Engineer: The target is a DUF3630 family protein from Salinimonas: MQQLTRTAIQQALIRHDEVIVLSLALPETPLKAQQLTQALTKHFALIPGDADWGADRYQVALNTSGNNNELRCILCVEWLCEAIWLEPTGTTTIESLWQALTEEAPHNN

The starting binder is a nanobody, numbered sequentially: DVQLVESGGGLVQPGGSLRLSCAASGDISSAFGVGWYRQAPGKQRELVATIYSEDQTLYADSVKGRFTISRDNAKNTVYLQMNSLRPEDTAVYYCNAKFFRRGGRPKAYWGQGTLVTVSS

This is the structural model for those sequences.
């Protein structure tokens, strides 16, 4: 599977009500779902929880580590509707999640 | 509930064009995405194109540059303009509209499909 870039992910973000929809190809295998998760964690400095597989869905918590500016969300993939989205959780607002995902990547140096 | 009806399918020669329409009986302006999918005999259903909010689009690689998805909210209709058609595009084409329901769970409504045949 071709690895997703930060730019490709950011261009796919759509805020809809209280979630962020991802306009990306649906992962058709468990490996591709893991690769999507890894791309998100890599590019946005998130730590994944345990993957939770249902009959027609995949969910995994994605959270920052550390103190200030904590983000908490769940990546959701649902095959019956063919949808990918992120839901903020805990005290994370949709506004803070959107801001974090749409900010420009910090440069090395 | 939303009912979707596809139309515009038919027989066309290679290199030809068709425009598919997906007319909705209920309001689809609040859908987070409306997509076109296709299924050829003996194959799995595959994405062709989805249009999301603010005209963001996603296309399958096999149709990029040849197909264009568009939405007319006033007519409650989504279109798929198919140009430069190839025999490999022969399939039943389905549309769906995707919503988030109370409780955050998504729900999709599917049409019955319209047949597109590309043949000499």
């Amino acid at each position: 599977m071709q690895q997703l870039t930060r730019t490709a992910i950011q261009q796919a973000l759509i805020r809809h009500d209280e979630v962020i929809v991802l306009s990306l190809a649906l992962p058709e295998t468990p490996l591709k779902a893991q690769q999507l998760t890894q791309a998100l964690t890599k590019h946005f400095a998130l730590i994944p929880g345990d993957a939770d597989w249902g009959a027609d869905r995949y969910q995994v918590a994605l959270n920052t580590s550390g103190n200030n500016n904590e983000l908490r969300c769940i990546l959701c993939v649902e095959w019956l509707c063919e949808a990918i989205w992120l839901e903020p959780t805990g005290t994370t607002t949709i506004e803070s999640l959107w801001q974090a995902l749409t900010e420009e990547a910090p440069h090395n140096n | 509930d939303v009912q979707l009806v596809e139309s515009g399918g038919g027989l066309v020669q290679p290199g030809g064009s068709l425009r598919l329409s997906c007319a909705a009986s209920g309001d689809i302006s609040s859908a987070f995405g409306v997509g076109w999918y296709r299924q050829a005999p003996g194959k799995q259903r595959e994405l062709v194109a989805t249009i999301y909010s603010e005209d963001q689009t996603l296309y399958a690689d096999s149709v990029k540059g040849r197909f264009t998805i568009s939405r007319d909210n006033a007519k409650n209709t989504v279109y798929l303009q198919m140009n430069s058609l190839r025999p490999e595009d022969t399939a039943v084409y389905y549309c769906n509209a995707k919503f988030f329901r109370r409780g955050g769970r998504p729900k999709a409504y599917w049409g019955q499909g319209t047949l597109v045949t590309v043949s000499s």

How does it sit?

Analyst: Structures and binding changes here are all computed predictions, not measurements. The binder's Phe32, Tyr52 and Phe100 cover a largely hydrophobic patch including the target's Ile14, Val21 and Trp85. Binder Gln56 and Lys98 hydrogen-bond to the target backbone at Gln11 and Cys81, respectively.

Engineer: Are glutamine in place of Ser30, methionine in place of Lys98 and valine in place of Pro106 expected to enhance or reduce affinity?

Analyst: Expected to reduce it sharply. No reliable pose emerges. Methionine cannot reproduce lysine's side-chain hydrogen bond, and Pro106's fit against target Trp85 may suffer too.

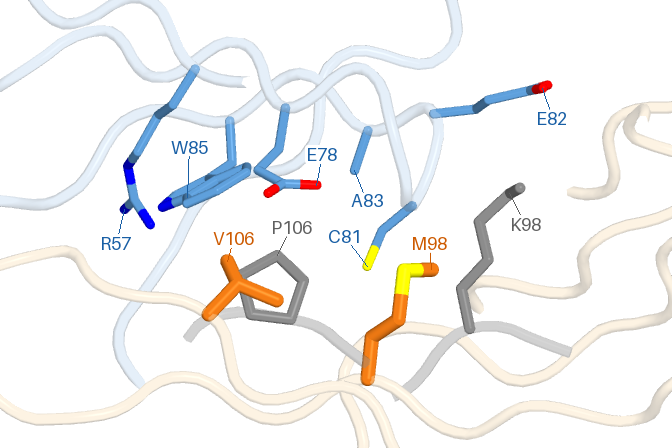
Valine at 106 and methionine at 98 near target Cys81 and Trp85, with old side chains gray, new ones orange and target residues blue. Only one of the repeated predictions is pictured each time, with dashes for its possible hydrogen bonds; the discussion ignores those that don't recur across predictions.

Engineer: Which way does affinity move with asparagine in place of Ser53, histidine in place of Lys98 and alanine in place of Phe100?

Analyst: Far downward in the prediction, with no convincing placement. Alanine plausibly leaves target Val19, Val21 and Trp85 uncovered, though the other mutations may contribute.

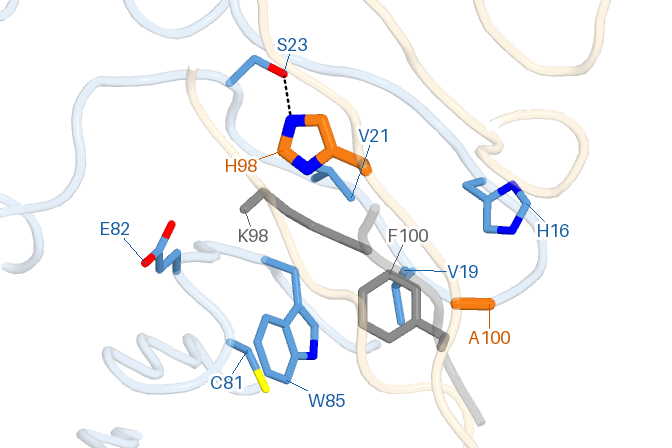
Alanine at 100 and histidine at 98 near target Val19, Cys81 and Trp85.

Engineer: Do tryptophan in place of Tyr52, asparagine in place of Gln56 and proline in place of Gly104 weaken the interaction?

Analyst: No, the modelled interaction tightens, and this becomes the parent sequence. Trp52 stays on target Ile14 and Ser23 but leaves Val21. The shorter Asn56 keeps the bond to target Gln11 and adds one to Ser23. Pro104 rests on target Val19 and Glu87, where glycine hardly made contact, and may stiffen CDR3. The credit cannot be divided.

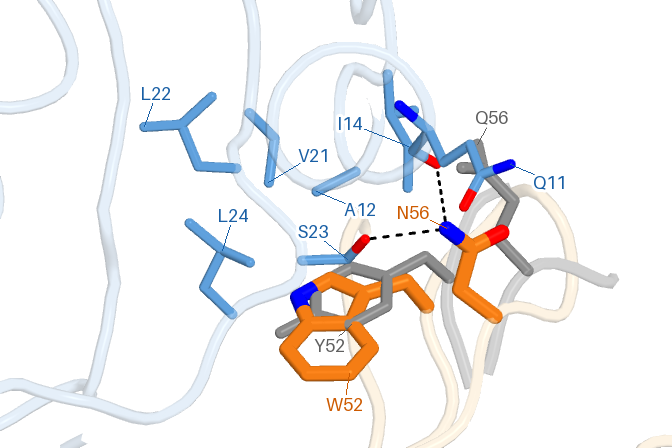
Tryptophan at 52 and asparagine at 56 near target Gln11, Ile14 and Ser23.

Engineer: Against that parent, does binding improve with methionine in place of Phe100, proline in place of Arg102 and valine in place of Pro106?

Analyst: No, predicted binding declines steeply, and the pose becomes uncertain. Arg102 has no lasting contact to lose, but Phe100 and Pro106 both meet target Trp85, so changing them together may unsettle CDR3.

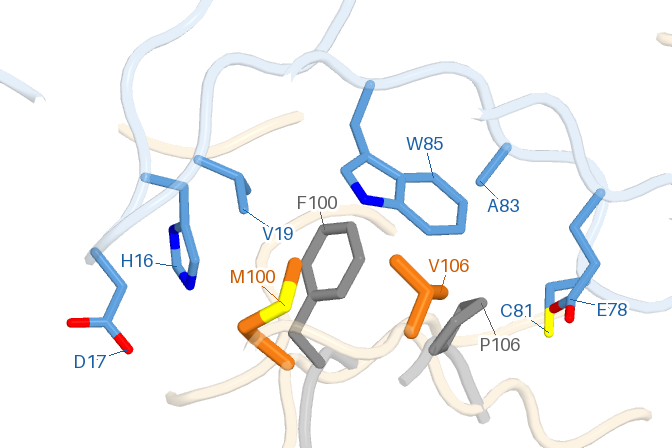
Valine at 106 and methionine at 100 near target Val19, Cys81 and Trp85.

Engineer: What is expected from leucine in place of Val34, asparagine in place of Glu54 and proline in place of Arg102?

Analyst: Neither gain nor loss in predicted affinity, so the parent stays. Asn54 keeps glutamate's contact with target Ile14 and adds a hydrogen bond to Ser23, while binder Pro106 loses target Glu78. Positions 34 and 102 remain off the interface.

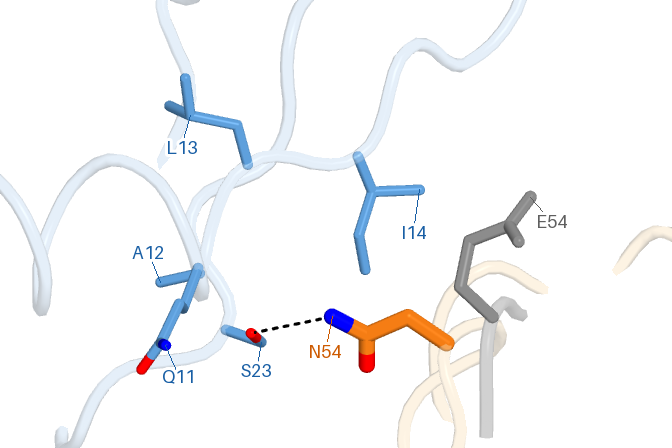
Asparagine at 54 near target Ile14 and Ser23.

Engineer: Where does affinity go with glycine in place of Ser30, proline in place of Arg102 and glutamine in place of Ala108?

Analyst: Downward, as modelled. Gly30 preserves the backbone bond to target His16, and Gln108 reaches the backbone of target Leu80. However, Pro104 loses target Val19 and Glu87, which may outweigh the new bond.

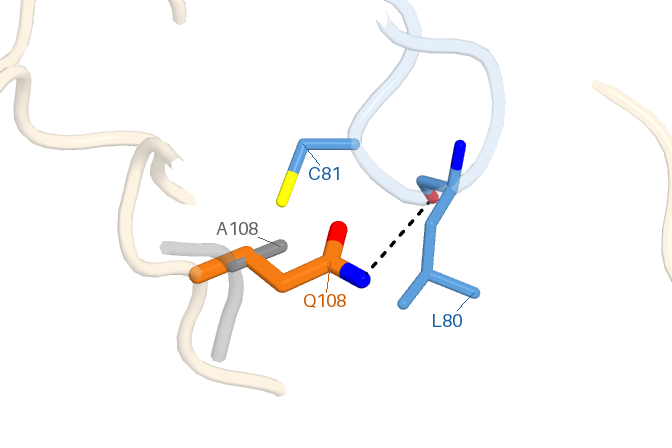
Glutamine at 108 near target Leu80 and Cys81.

Engineer: Do asparagine in place of Glu54 and glutamate in place of Lys107 weaken the interaction?

Analyst: No, it is predicted to tighten, giving a new parent. Asn54 now bonds to the target's Gln11 backbone as well as Ser23. Its amide can donate hydrogen bonds, which a carboxylate cannot. Position 107 only grazes target Cys81 either way, but since Asn54 brings no net gain in the earlier combination, Glu107 may matter.

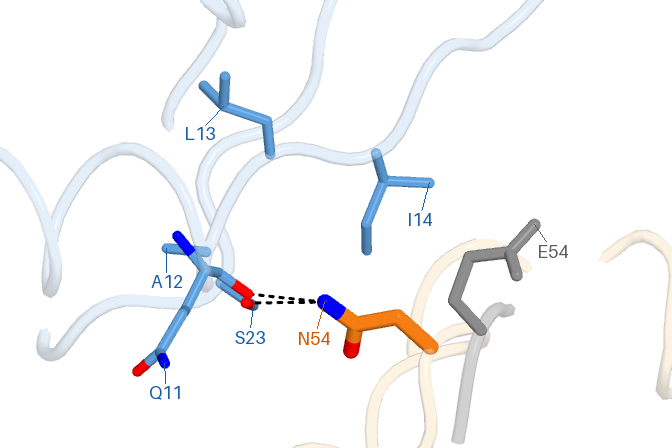
Asparagine at 54 near target Gln11, Ile14 and Ser23.

Engineer: Does binding improve with glycine in place of Ser30, glycine in place of Ser53 and asparagine in place of Leu58?

Analyst: No, computed binding falls a long way. Asn58 gives up leucine's hydrophobic contact with target Ala25, and Asn54 loses its bond to target Ser23. Glycine may loosen CDR2.

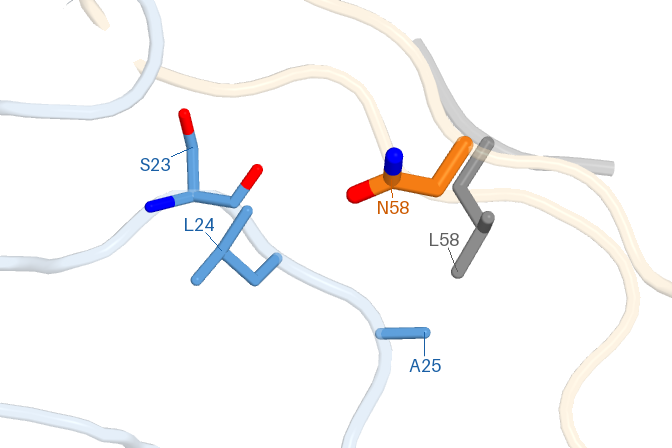
Asparagine at 58 near target Ser23, Leu24 and Ala25.

Engineer: Should glycine in place of Ser53 and valine in place of Pro106 enhance or reduce affinity?

Analyst: They are expected to reduce it. Valine keeps proline's contacts with target Cys81, Ala83 and Trp85, but Asn54 loses its hydrogen bonds. That again suggests neighboring Gly53 makes the loop too flexible.

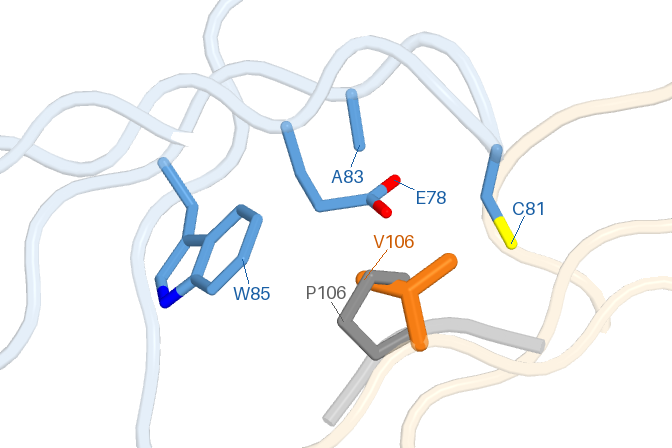
Valine at 106 near target Cys81, Ala83 and Trp85.

Engineer: Which way does affinity move with aspartate in place of Asn54, arginine in place of Lys98 and leucine in place of Phe100?

Analyst: Steeply downward in the prediction, leaving no trustworthy pose. Aspartate lacks asparagine's donor group, arginine is bulkier beside target Cys81, and leucine offers target Trp85 less surface than phenylalanine. Any could be responsible.

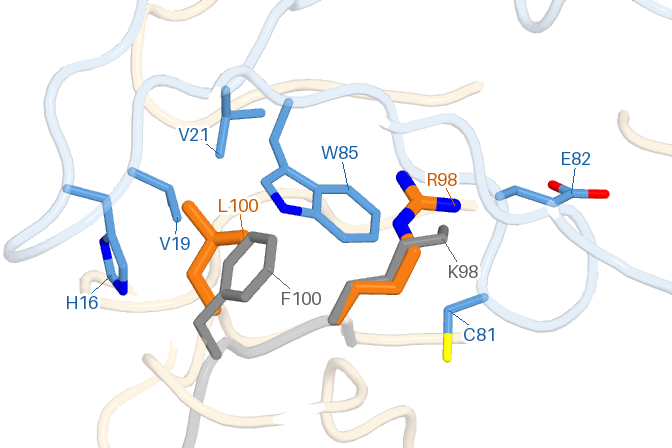
Leucine at 100 and arginine at 98, overlaid on the parent's pose, near target Cys81 and Trp85.

Engineer: Do isoleucine in place of Ser30 and leucine in place of Phe32 weaken the interaction?

Analyst: Yes, the modelled interaction weakens greatly. Position 30 still only brushes target His16. Leu32 keeps target Val21 and gains His16 but loses Ala83, so the ring's reach may matter.

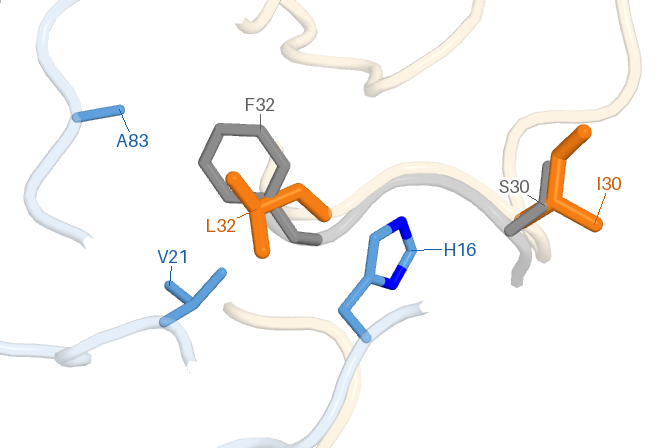
Leucine at 32 and isoleucine at 30 near target His16, Val21 and Ala83.

Engineer: Does binding improve with alanine in place of Gly33, methionine in place of Phe100 and proline in place of Arg102?

Analyst: Yes, predicted binding improves, and all three carry forward. Met100 keeps target Val19 and Trp85 while releasing His16 and Val21. Beside Pro102, the Gly103 backbone now bonds to target Glu18, and Pro104 regains target Val19. Ala33 makes no steady contact. The earlier loss with Met100 and Pro102 includes Val106 and a different parent, so context seems important.

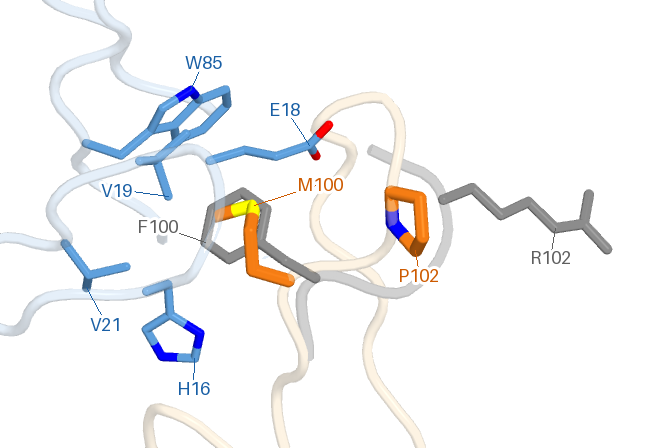
Methionine at 100 and proline at 102 near target Glu18, Val19 and Trp85.

Engineer: Are tryptophan in place of Ser53 and glutamine in place of Asn56 expected to help or hurt affinity?

Analyst: Expected to hurt it badly, with no dependable pose. Tryptophan may crowd target Ile14, which serine only skims, and the longer glutamine may miss Asn56's bond to target Ser23.

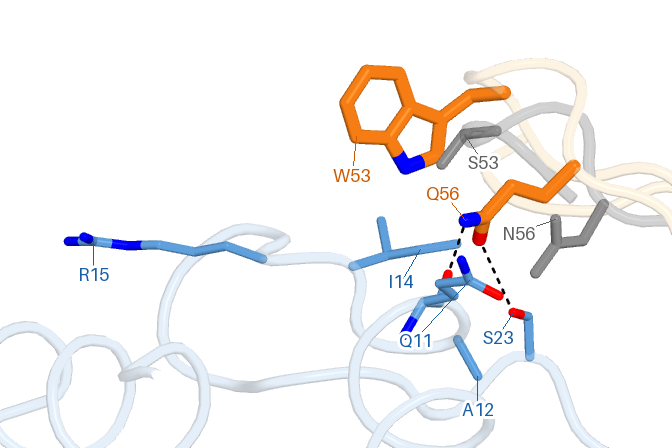
Glutamine at 56 and tryptophan at 53 near target Gln11, Ile14 and Ser23.

Engineer: Where does affinity go with serine in place of Asn54 and threonine in place of Met100?

Analyst: Far downward, as computed, and the binder finds no settled position. Both side chains shorten, so serine may fail to bridge target Gln11 and Ser23, and threonine may fall short of Val19 and Trp85.

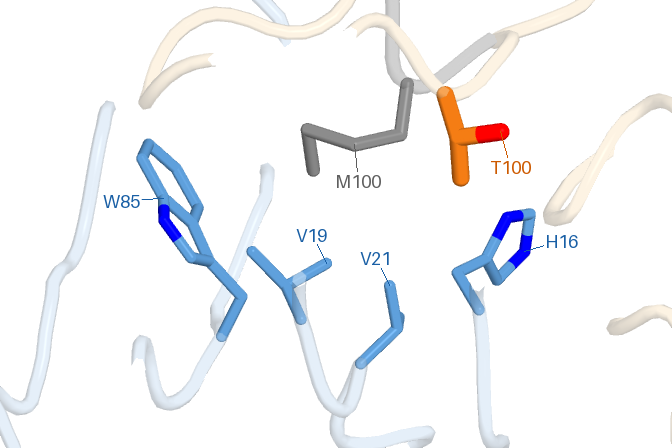
Threonine at 100, overlaid on the parent's pose, near target Val19 and Trp85.

Engineer: Do arginine in place of Asn56, phenylalanine in place of Pro102 and leucine in place of Pro104 weaken the interaction?

Analyst: Yes, it is predicted to weaken. Arg56 bonds to target Ser23 but drops Gln11. Leu104 loses proline's close fit on target Val19 and Glu87, and Gly103's bond to target Glu18 disappears, suggesting the prolines shape this turn.

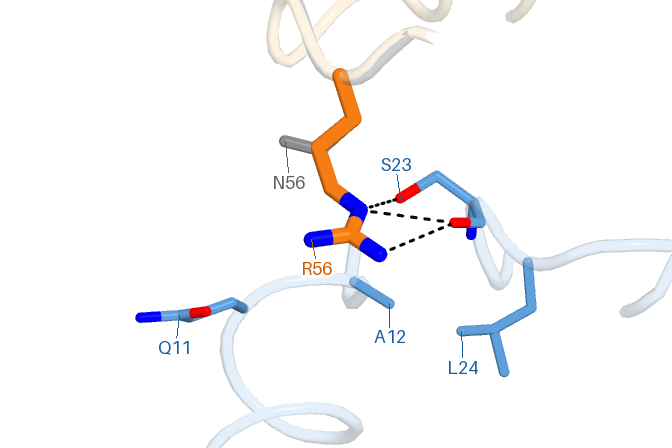
Arginine at 56 near target Gln11, Ala12 and Ser23.

Engineer: Does binding improve with tryptophan in place of Leu58, tyrosine in place of Met100 and asparagine in place of Pro104?

Analyst: No, modelled binding declines heavily. Trp58 still meets target Ala25, and Tyr100 adds target His16. But Asn104 leaves the interface and Gly103 again loses target Glu18, perhaps because the turn relaxes.

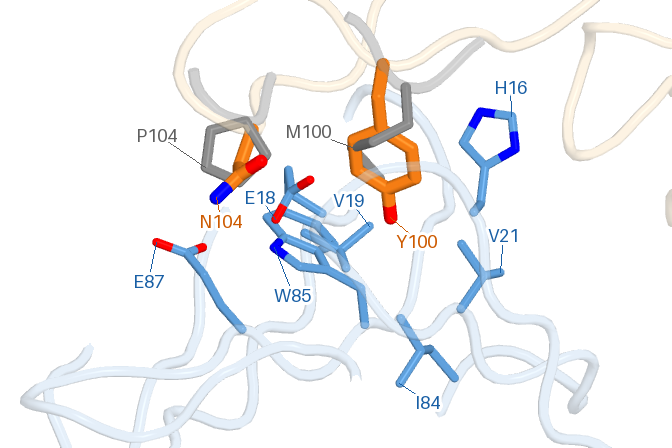
Tyrosine at 100 and asparagine at 104 near target Glu18, Val19 and Trp85.

Engineer: Should leucine in place of Ser30, glutamine in place of Phe32 and serine in place of Leu58 enhance or reduce affinity?

Analyst: They are expected to reduce it greatly, with no credible pose. Polar side chains at 32 and 58 probably suit the target's nonpolar Val21, Ala83 and Ala25 poorly.

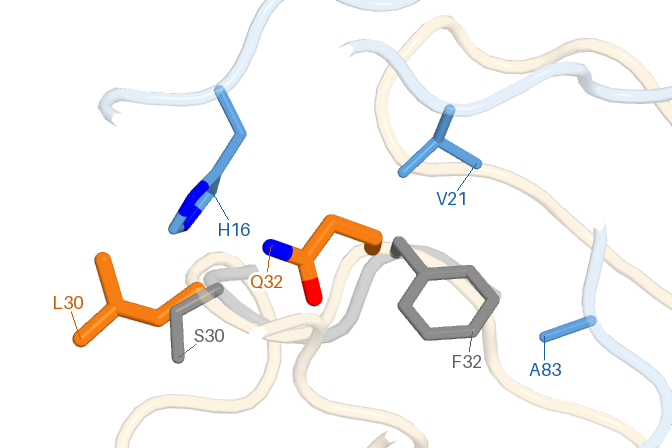
Glutamine at 32 and leucine at 30 near target His16, Val21 and Ala83.

Engineer: Which design is best overall?

Analyst: The parent from the trial introducing Ala33, predicted to bind far better than the start: DVQLVESGGGLVQPGGSLRLSCAASGDISSAFAVGWYRQAPGKQRELVATIWSNDNTLYADSVKGRFTISRDNAKNTVYLQMNSLRPEDTAVYYCNAKFMRPGPRPEAYWGQGTLVTVSS

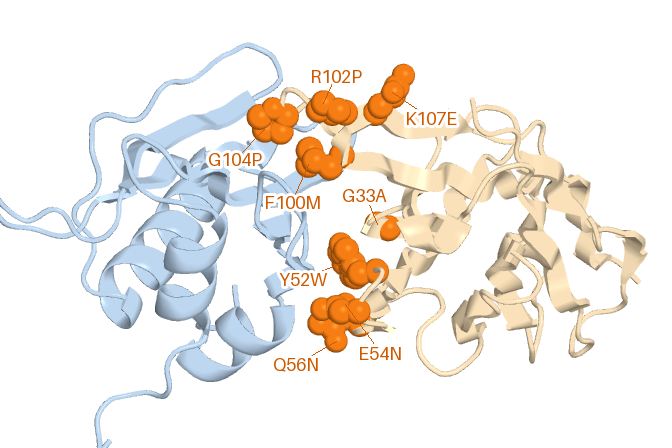
The final complex, with the target pale blue, the binder pale orange and side chains differing from the start as orange spheres.

Engineer: What does this target want from a binder?

Analyst: The predictions favor hydrophobic cover: binder Phe32 on target Val21 and Ala83, Trp52 on Ile14, Leu58 on Ala25, and Met100 on Val19 and Trp85. They favor short, neutral amides at binder positions 54 and 56, bonding to target Gln11 and Ser23. In CDR3 they favor Lys98 and Pro106 against target Cys81, with Pro102 and Pro104 flanking Gly103's bond to target Glu18.

They disfavor glycine or tryptophan at binder position 53, polar replacements at 32 and 58, small residues at 100, and losing proline at 104 or 106. Because every trial combines mutations, each preference remains an inference.